User: A lone phenylalanine sits among aliphatic and charged side chains on a helical face of ribosomal RNA small subunit methyltransferase G from Borreliaceae. How does this 67-residue minibinder meet it?

Target: MISDIEFALSEHNFQFAYKDLQKINLYIKRILLLNTRFNLISNSNSNFNSILNLHVIDSLLGLSTVKEINPSEVLDVGSGAGFPGIILAIFDSSRKYYLLERSKKKSTFLKMIKLELDLENVKILEYEIEKEKKKYEFITIRAFRNMNEYALILKNLLKGGGLIMAYKGKFDRINLEVNQIKNLFSKIEVKSLNSKLRVDRNLVLLYR

Starting binder: MDYKEIIKYLVKEVKKTGDPVAEEFLKKVQRLSKKIEETDDEEEKEKLLEKIKVYIKFILFILKSED

Backbone model:
């Protein structure tokens, strides 16, 4: 449990305090406890190791990009169970994270998690993205959907010079999707995320 | 409605269902309620009350999903 988290973080060269291990451990336990009622993750992946490796570590692979861009705040769209938003907020406590989730079921879970993990840098936004009027320097999204389905809406929420960081899988699929949206953005960058967990994980950076 | 009255209502409803998850979070609410009564600092009382409100909403959601 704690030792598994510590090993996974060390294996990927992430720095952490013991407090971070405790927060991750409680978060995973709450997901396991509540998944049958809240449909937070797929049932086939509802175990400690799968959540740790497929969601927690996967979320952290984008942390260095957030720190390199150094935005004052980040919007995580369609946060769901809180990936990547909650995980990034744990390891980046000085930066404000807004987690947008329209589902009352999932936003109720996220508000409880924010409380239990004492995440003062997190704010849960429980409404549809079309109602958001604030502009952001940095937007995260981790979804199975084609980028074409959300790219324009998210672009309209970006400040000038801002970007969307999308967590994606295989490069061949990304290339197809990029061709559909490249005219919407000034630059598109793909960063390969090689990890011991999985091959074929990539970040797609869509610059306004 | 006063949060203490809401807690009394939840004690009855959680007992009816016997839901172990609702019971766990209700115990957290009861501990926080007791801590409010033992605290003189108004700022601390407000922080504790906000925590209670979040847990109450969560428990209510749990109880409704049983139906």

Advisor: Binder helices 2 and 3 cover that residue, Phe38, and the target's Leu33, Leu34, Met112 and Leu115, with salt bridges to its Arg30, Arg37 and Glu116. All structures and outcomes here are computed, not measured.

User: Binder Asp19 and Glu66 pair with target Arg37, while Phe61 lies against target Phe38, Lys104, Lys105 and Thr108. Can Asp19Glu+Phe61Tyr+Glu66Tyr out-bind the start?

Advisor: No, it is predicted to fall short. Glu19 keeps its bridge, but Tyr66 finds no steady partner and Tyr61 retains only Phe38 and Lys105. Reduced packing around Arg37 may contribute.

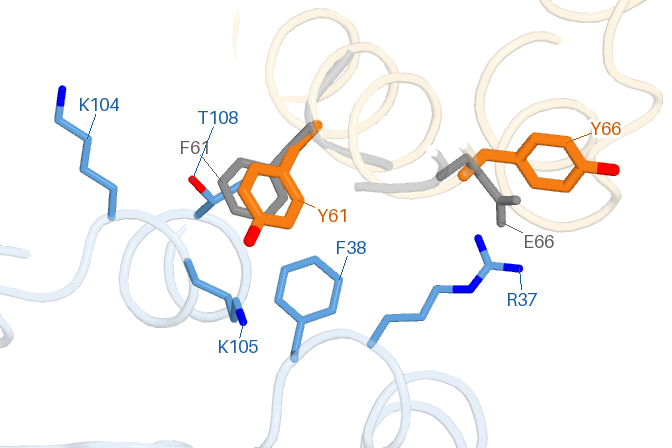
Phe61Tyr and Glu66Tyr near target Arg37 and Phe38, with old side chains gray, new ones orange and target residues blue. Only one of the repeated predictions is pictured each time, with dashes for its possible hydrogen bonds; the text goes by what most predictions agree on, which may be fewer bonds.

User: Binder Lys28 bridges to target Glu116, and Lys51 touches target Leu115. Does Asp19Glu+Lys28Ile+Lys51Arg strengthen binding?

Advisor: No, predicted binding weakens greatly. Glu19 and Arg51 keep their partners, but Ile28 loses the bridge and binder Tyr55 leaves target Met112 and Leu115, possibly loosening the hydrophobic center.

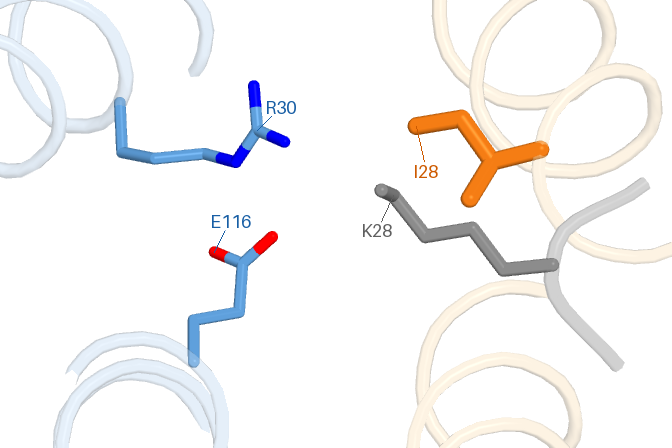
Lys28Ile beside target Arg30 and Glu116.

User: Binder Val21 touches target Leu33 and Arg37, and Phe58 covers target Leu34, Phe38, Thr108 and Met112. Is Val21Ile+Phe58Val+Phe61Tyr predicted to bind better?

Advisor: Yes, it is predicted better and becomes the running best. Ile21 keeps Leu33, Val58 keeps Leu34 and Phe38, and Tyr61 inherits Phe61's partners. Binder Phe25 gains Leu33 and Leu34, suggesting the helices settle differently, though no single mutation can be credited.

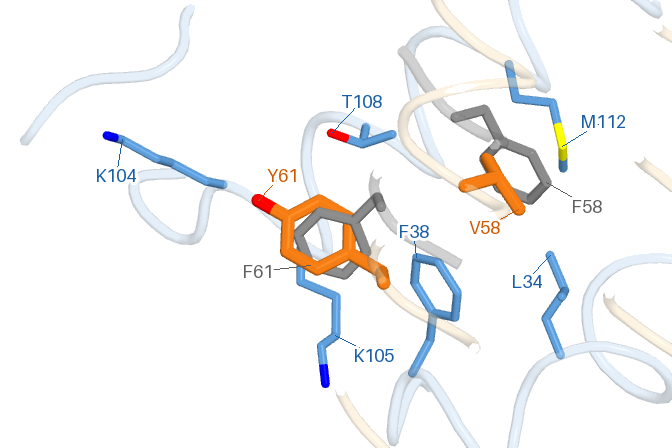
Phe58Val and Phe61Tyr around target Leu34, Phe38 and Thr108.

User: In that design, binder Ser65 and Glu66 meet target Arg37, while Asp2 has no steady partner. Would you expect Asp2Thr+Ser65Asn+Glu66Ala to help?

Advisor: No, modelled engagement seems unaffected. Asn65 hydrogen-bonds to Arg37's backbone, perhaps offsetting the lost salt bridge.

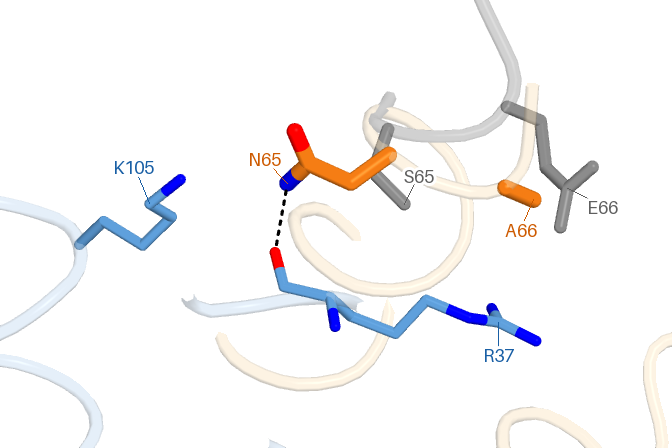
Ser65Asn and Glu66Ala near target Arg37 and Lys105.

User: Binder Glu50 rests on target Leu115, and Ile62 on target Leu34 and Arg37. Can Glu50Arg+Ile62Met+Glu66Trp out-bind the running best?

Advisor: No, it falls short in the prediction. Arg50 and Trp66 only graze the target, and Met62 loses Leu34, which may suit a branched side chain better.

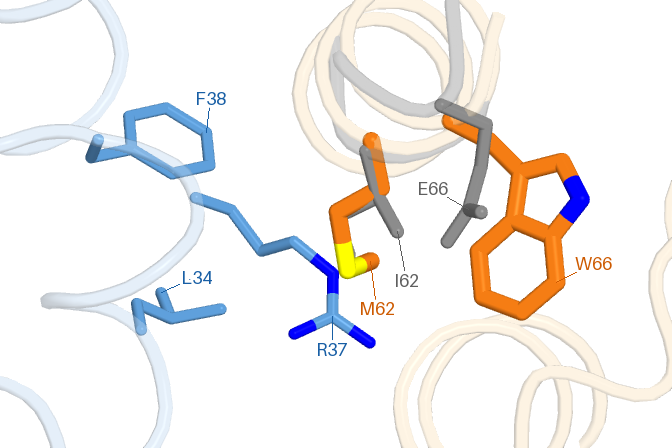
Ile62Met and Glu66Trp near target Leu34, Arg37 and Phe38.

User: Binder Tyr55 lies against target Met112 and hydrogen-bonds to Glu116. Does Asp19Asn+Glu50Arg+Tyr55Leu bring stronger binding?

Advisor: No, computed binding weakens sharply. Asn19 gives up the Arg37 bridge, Arg50 loses Leu115, and Leu55 just brushes Met112. Leucine may lack the reach needed here.

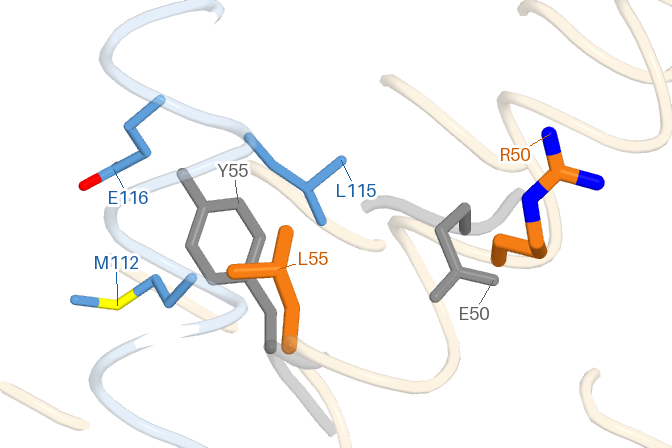
Tyr55Leu and Glu50Arg beside target Met112, Leu115 and Glu116.

User: Binder Asp19, Lys51 and Tyr61 meet target Arg37, Leu115 and the Phe38 patch, respectively. Is Asp19Asn+Lys51Glu+Tyr61Phe the better binder?

Advisor: No, it is predicted comparable. Glu51 and Phe61 keep those contacts while Asn19 loses its bridge, suggesting that neither this bridge nor the tyrosine hydroxyl is essential.

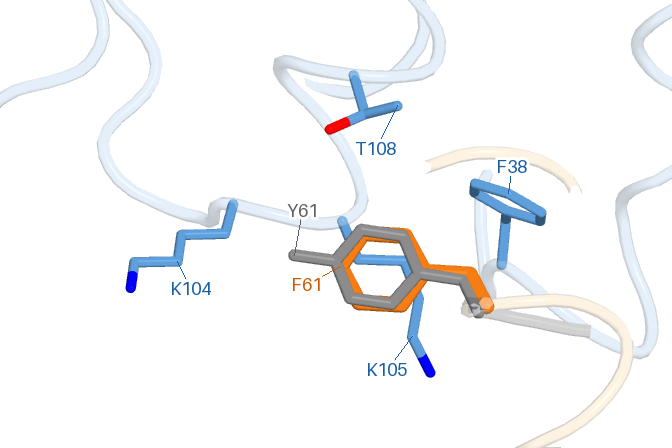
Tyr61Phe among target Phe38, Lys104, Lys105 and Thr108.

User: Binder Phe25 nestles against target Leu33, Leu34 and Met112. Would you expect Phe25Val+Tyr55Met+Tyr61His to help?

Advisor: No, predicted engagement is about unchanged. Val25 hardly reaches the leucines, but Met55 spans Met112 and Glu116 and His61 still covers Phe38, which may preserve enough packing.

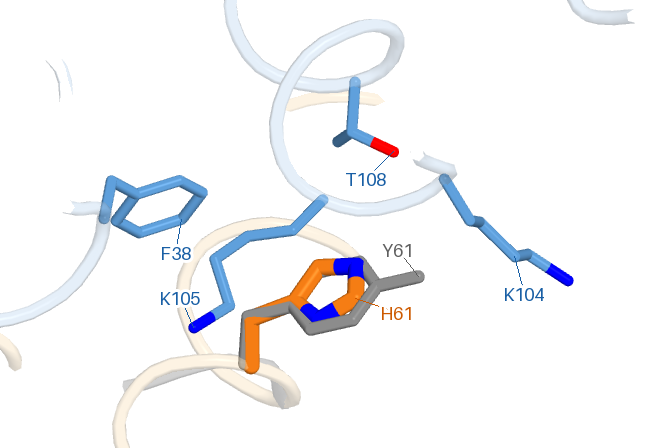
Tyr61His near target Phe38, Lys105 and Thr108.

User: Binder Glu24 skims target Leu33, and Lys57 sits near the like-charged target Lys111. Can Glu24Met+Phe25Lys+Lys57Leu out-bind the running best?

Advisor: No, it is expected to fall short. Met24 and Leu57 make only glancing contact. Lys25 bridges to Glu116 but approaches positive Arg30 and abandons the hydrophobic patch, probably a poor trade.

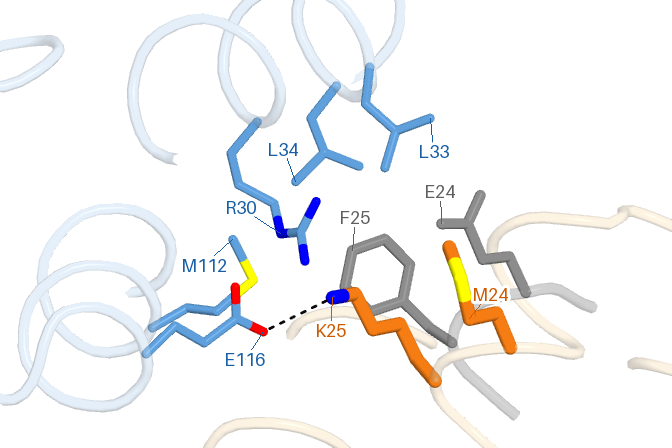
Phe25Lys and Glu24Met near target Arg30, Leu33 and Glu116.

User: Binder Lys28 lies near target Arg30, another positive charge. Does Lys28Ile+Tyr55Phe+Glu66Leu bring stronger binding?

Advisor: No, predicted binding matches the running best. Ile28 and Leu66 scarcely reach the target. Phe55 still contacts Met112 and Glu116, so the ring's packing may matter more than the hydrogen bond.

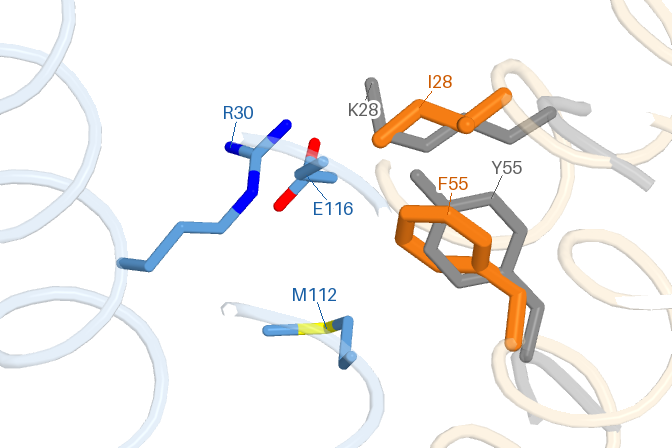
Tyr55Phe and Lys28Ile beside target Arg30, Met112 and Glu116.

User: Binder Glu42 has no steady partner, whereas Lys51 and Ser65 touch target Leu115 and Arg37, respectively. Is Glu42Pro+Lys51Gln+Ser65Asn predicted to bind better?

Advisor: No, it is predicted comparable. Pro42 stays off the interface, and Gln51 and Asn65 keep the same partners, so these edge positions seem tolerant.

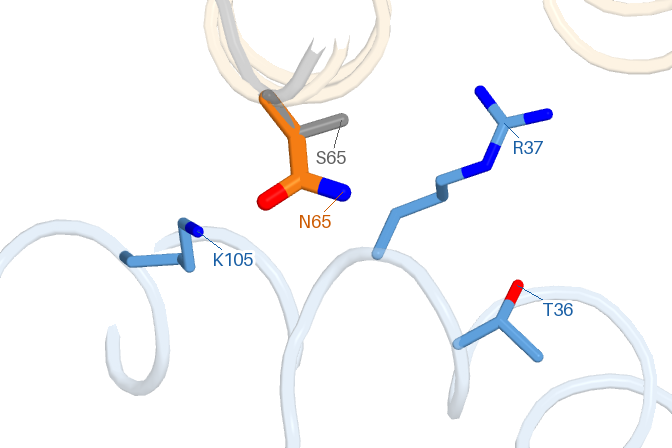
Ser65Asn near target Thr36, Arg37 and Lys105.

User: Binder Val58 sits on target Leu34 and Phe38, near binder Phe25 and Tyr55. Would you expect Phe25Thr+Tyr55Met+Val58Thr to help?

Advisor: No, it is expected to hinder engagement severely, and no reliable bound arrangement emerges. Met55 is tolerated in an earlier design, so suspicion falls on the polar threonines facing a hydrophobic patch.

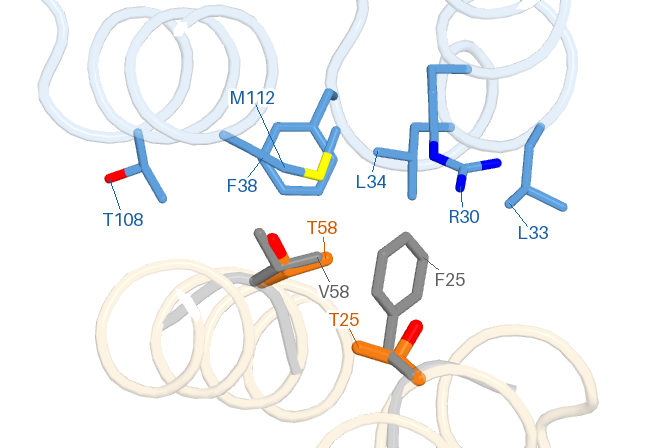
Phe25Thr and Val58Thr, laid onto the running best's pose, near target Leu34, Phe38 and Met112.

User: Binder Tyr55, Tyr61 and Ile62 cover a stretch including target Met112, Phe38 and Leu34. Can Tyr55Asp+Tyr61Ser+Ile62Ser out-bind the running best?

Advisor: No, it is predicted to fall far short, with placement too uncertain to read contacts. Small polar residues probably strip away packing, and Asp55 could repel Glu116.

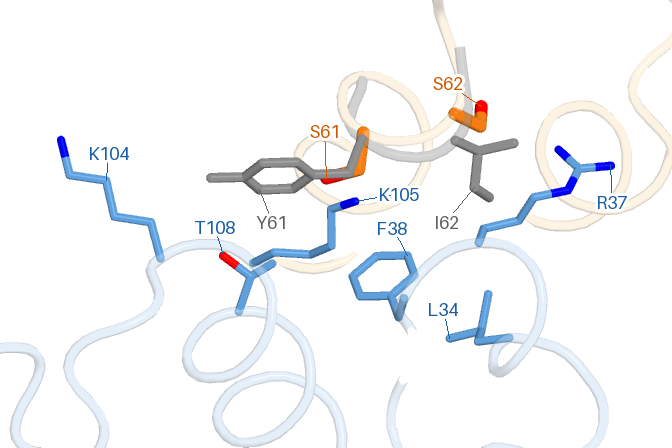
Tyr61Ser and Ile62Ser, overlaid on the running best's pose, near target Leu34, Arg37 and Phe38.

User: Binder Val54 fits against target Lys111, Met112 and Leu115. Does Val54Arg+Tyr55Asn+Lys57Glu strengthen binding?

Advisor: No, modelled binding is much weaker. Arg54 keeps those partners but brings positive charge beside Lys111, Asn55 loses Glu116 and only skims Met112, and Glu57 grazes Thr108. Repulsion and lost packing may both contribute.

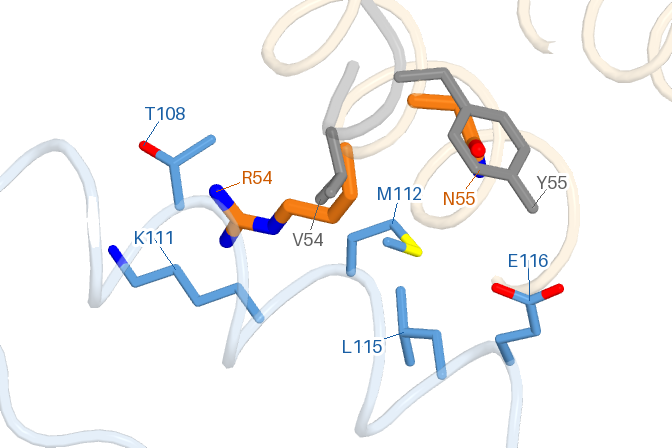
Val54Arg and Tyr55Asn beside target Lys111, Met112 and Leu115.

User: Binder Phe25, Lys28 and Glu50 face the target's Leu33 patch, Arg30 and Leu115, respectively. Is Phe25Trp+Lys28Trp+Glu50Leu the better binder?

Advisor: No, it is predicted far worse. Trp25 adds Arg30 and Leu50 keeps Leu115, while Trp28 has no lasting contact and binder Lys51 leaves Leu115. These contacts do not explain so large a drop.

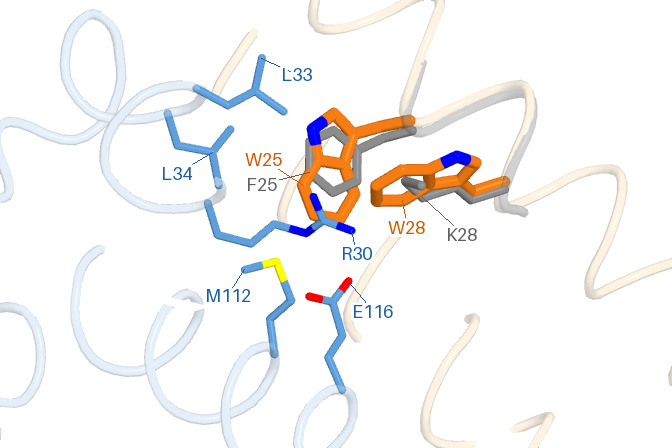
Phe25Trp and Lys28Trp near target Arg30, Leu33 and Met112.

User: Binder Glu50 touches target Leu115, while Ser65 and Glu66 meet target Arg37. Would you expect Glu50Arg+Ser65Ala+Glu66Gln to help?

Advisor: No, computed engagement seems unaffected. Ala65 still rests on Arg37, while Arg50 and Gln66 make marginal contact, suggesting both glutamates are dispensable.

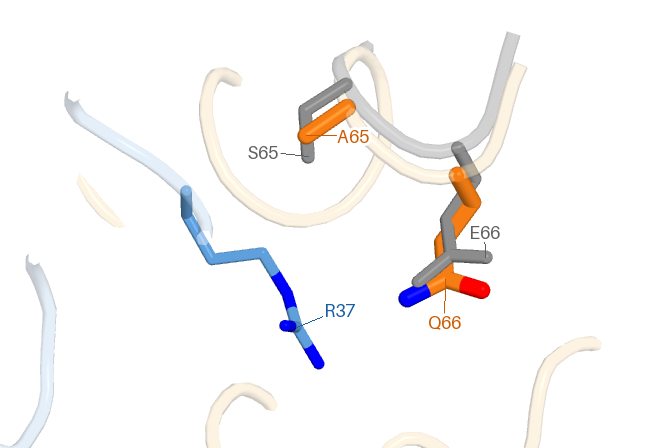
Ser65Ala and Glu66Gln beside target Arg37.

User: Binder Glu24 brushes target Leu33, Lys51 touches target Leu115, and binder Ile36 has no steady partner. Can Glu24Phe+Ile36Leu+Lys51Trp out-bind the running best?

Advisor: Yes, it is predicted to, and these mutations carry forward. Phe24 lies against target Arg30 and Leu33, Trp51 spans Leu115 and Glu116, and Leu36 stays off the interface. The rings plausibly extend the buried surface, though their separate effects are unknown.

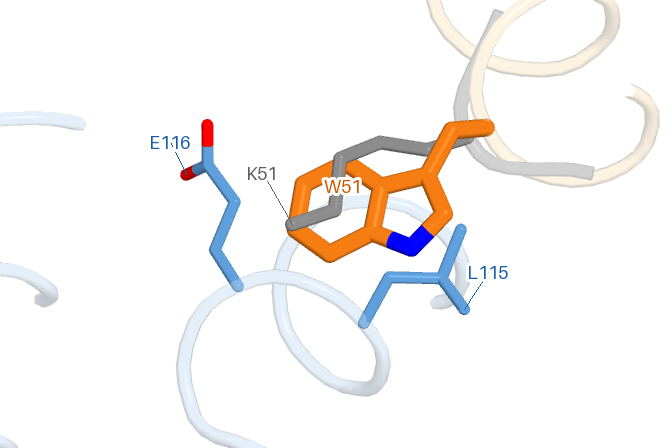
Lys51Trp beside target Leu115 and Glu116.

User: Which design is best overall?

Advisor: The one combining Val21Ile+Phe58Val+Phe61Tyr with Glu24Phe+Ile36Leu+Lys51Trp is predicted to bind far better than the start, with a confidently modelled interface.

Final binder: MDYKEIIKYLVKEVKKTGDPIAEFFLKKVQRLSKKLEETDDEEEKEKLLEWIKVYIKVILYILKSED

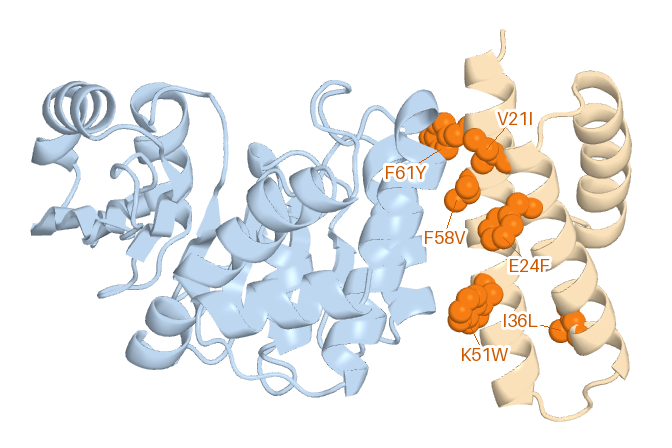
The final complex, with the target pale blue, the binder pale orange and side chains differing from the start as orange spheres.

User: What does this target want from a binder?

Advisor: The predictions favor a hydrophobic center with aromatic edges, though grouped mutations make each preference an inference. Binder Ile21, Phe25, Val58 and Ile62 supply nonpolar cover for target Leu33, Leu34, Phe38 and Met112, and Val54 meets Leu115. Position 55 seems to need the reach of tyrosine, phenylalanine or methionine across Met112 and Glu116, and position 61 a ring against Phe38. Aromatics at 24 and 51 are favored together, while individual salt bridges to target Arg37 appear expendable.

The predictions disfavor designs with polar residues at 25, 58 or 62, short side chains at 55, arginine at 54, bulky aromatics at 66, or paired tryptophans at 25 and 28.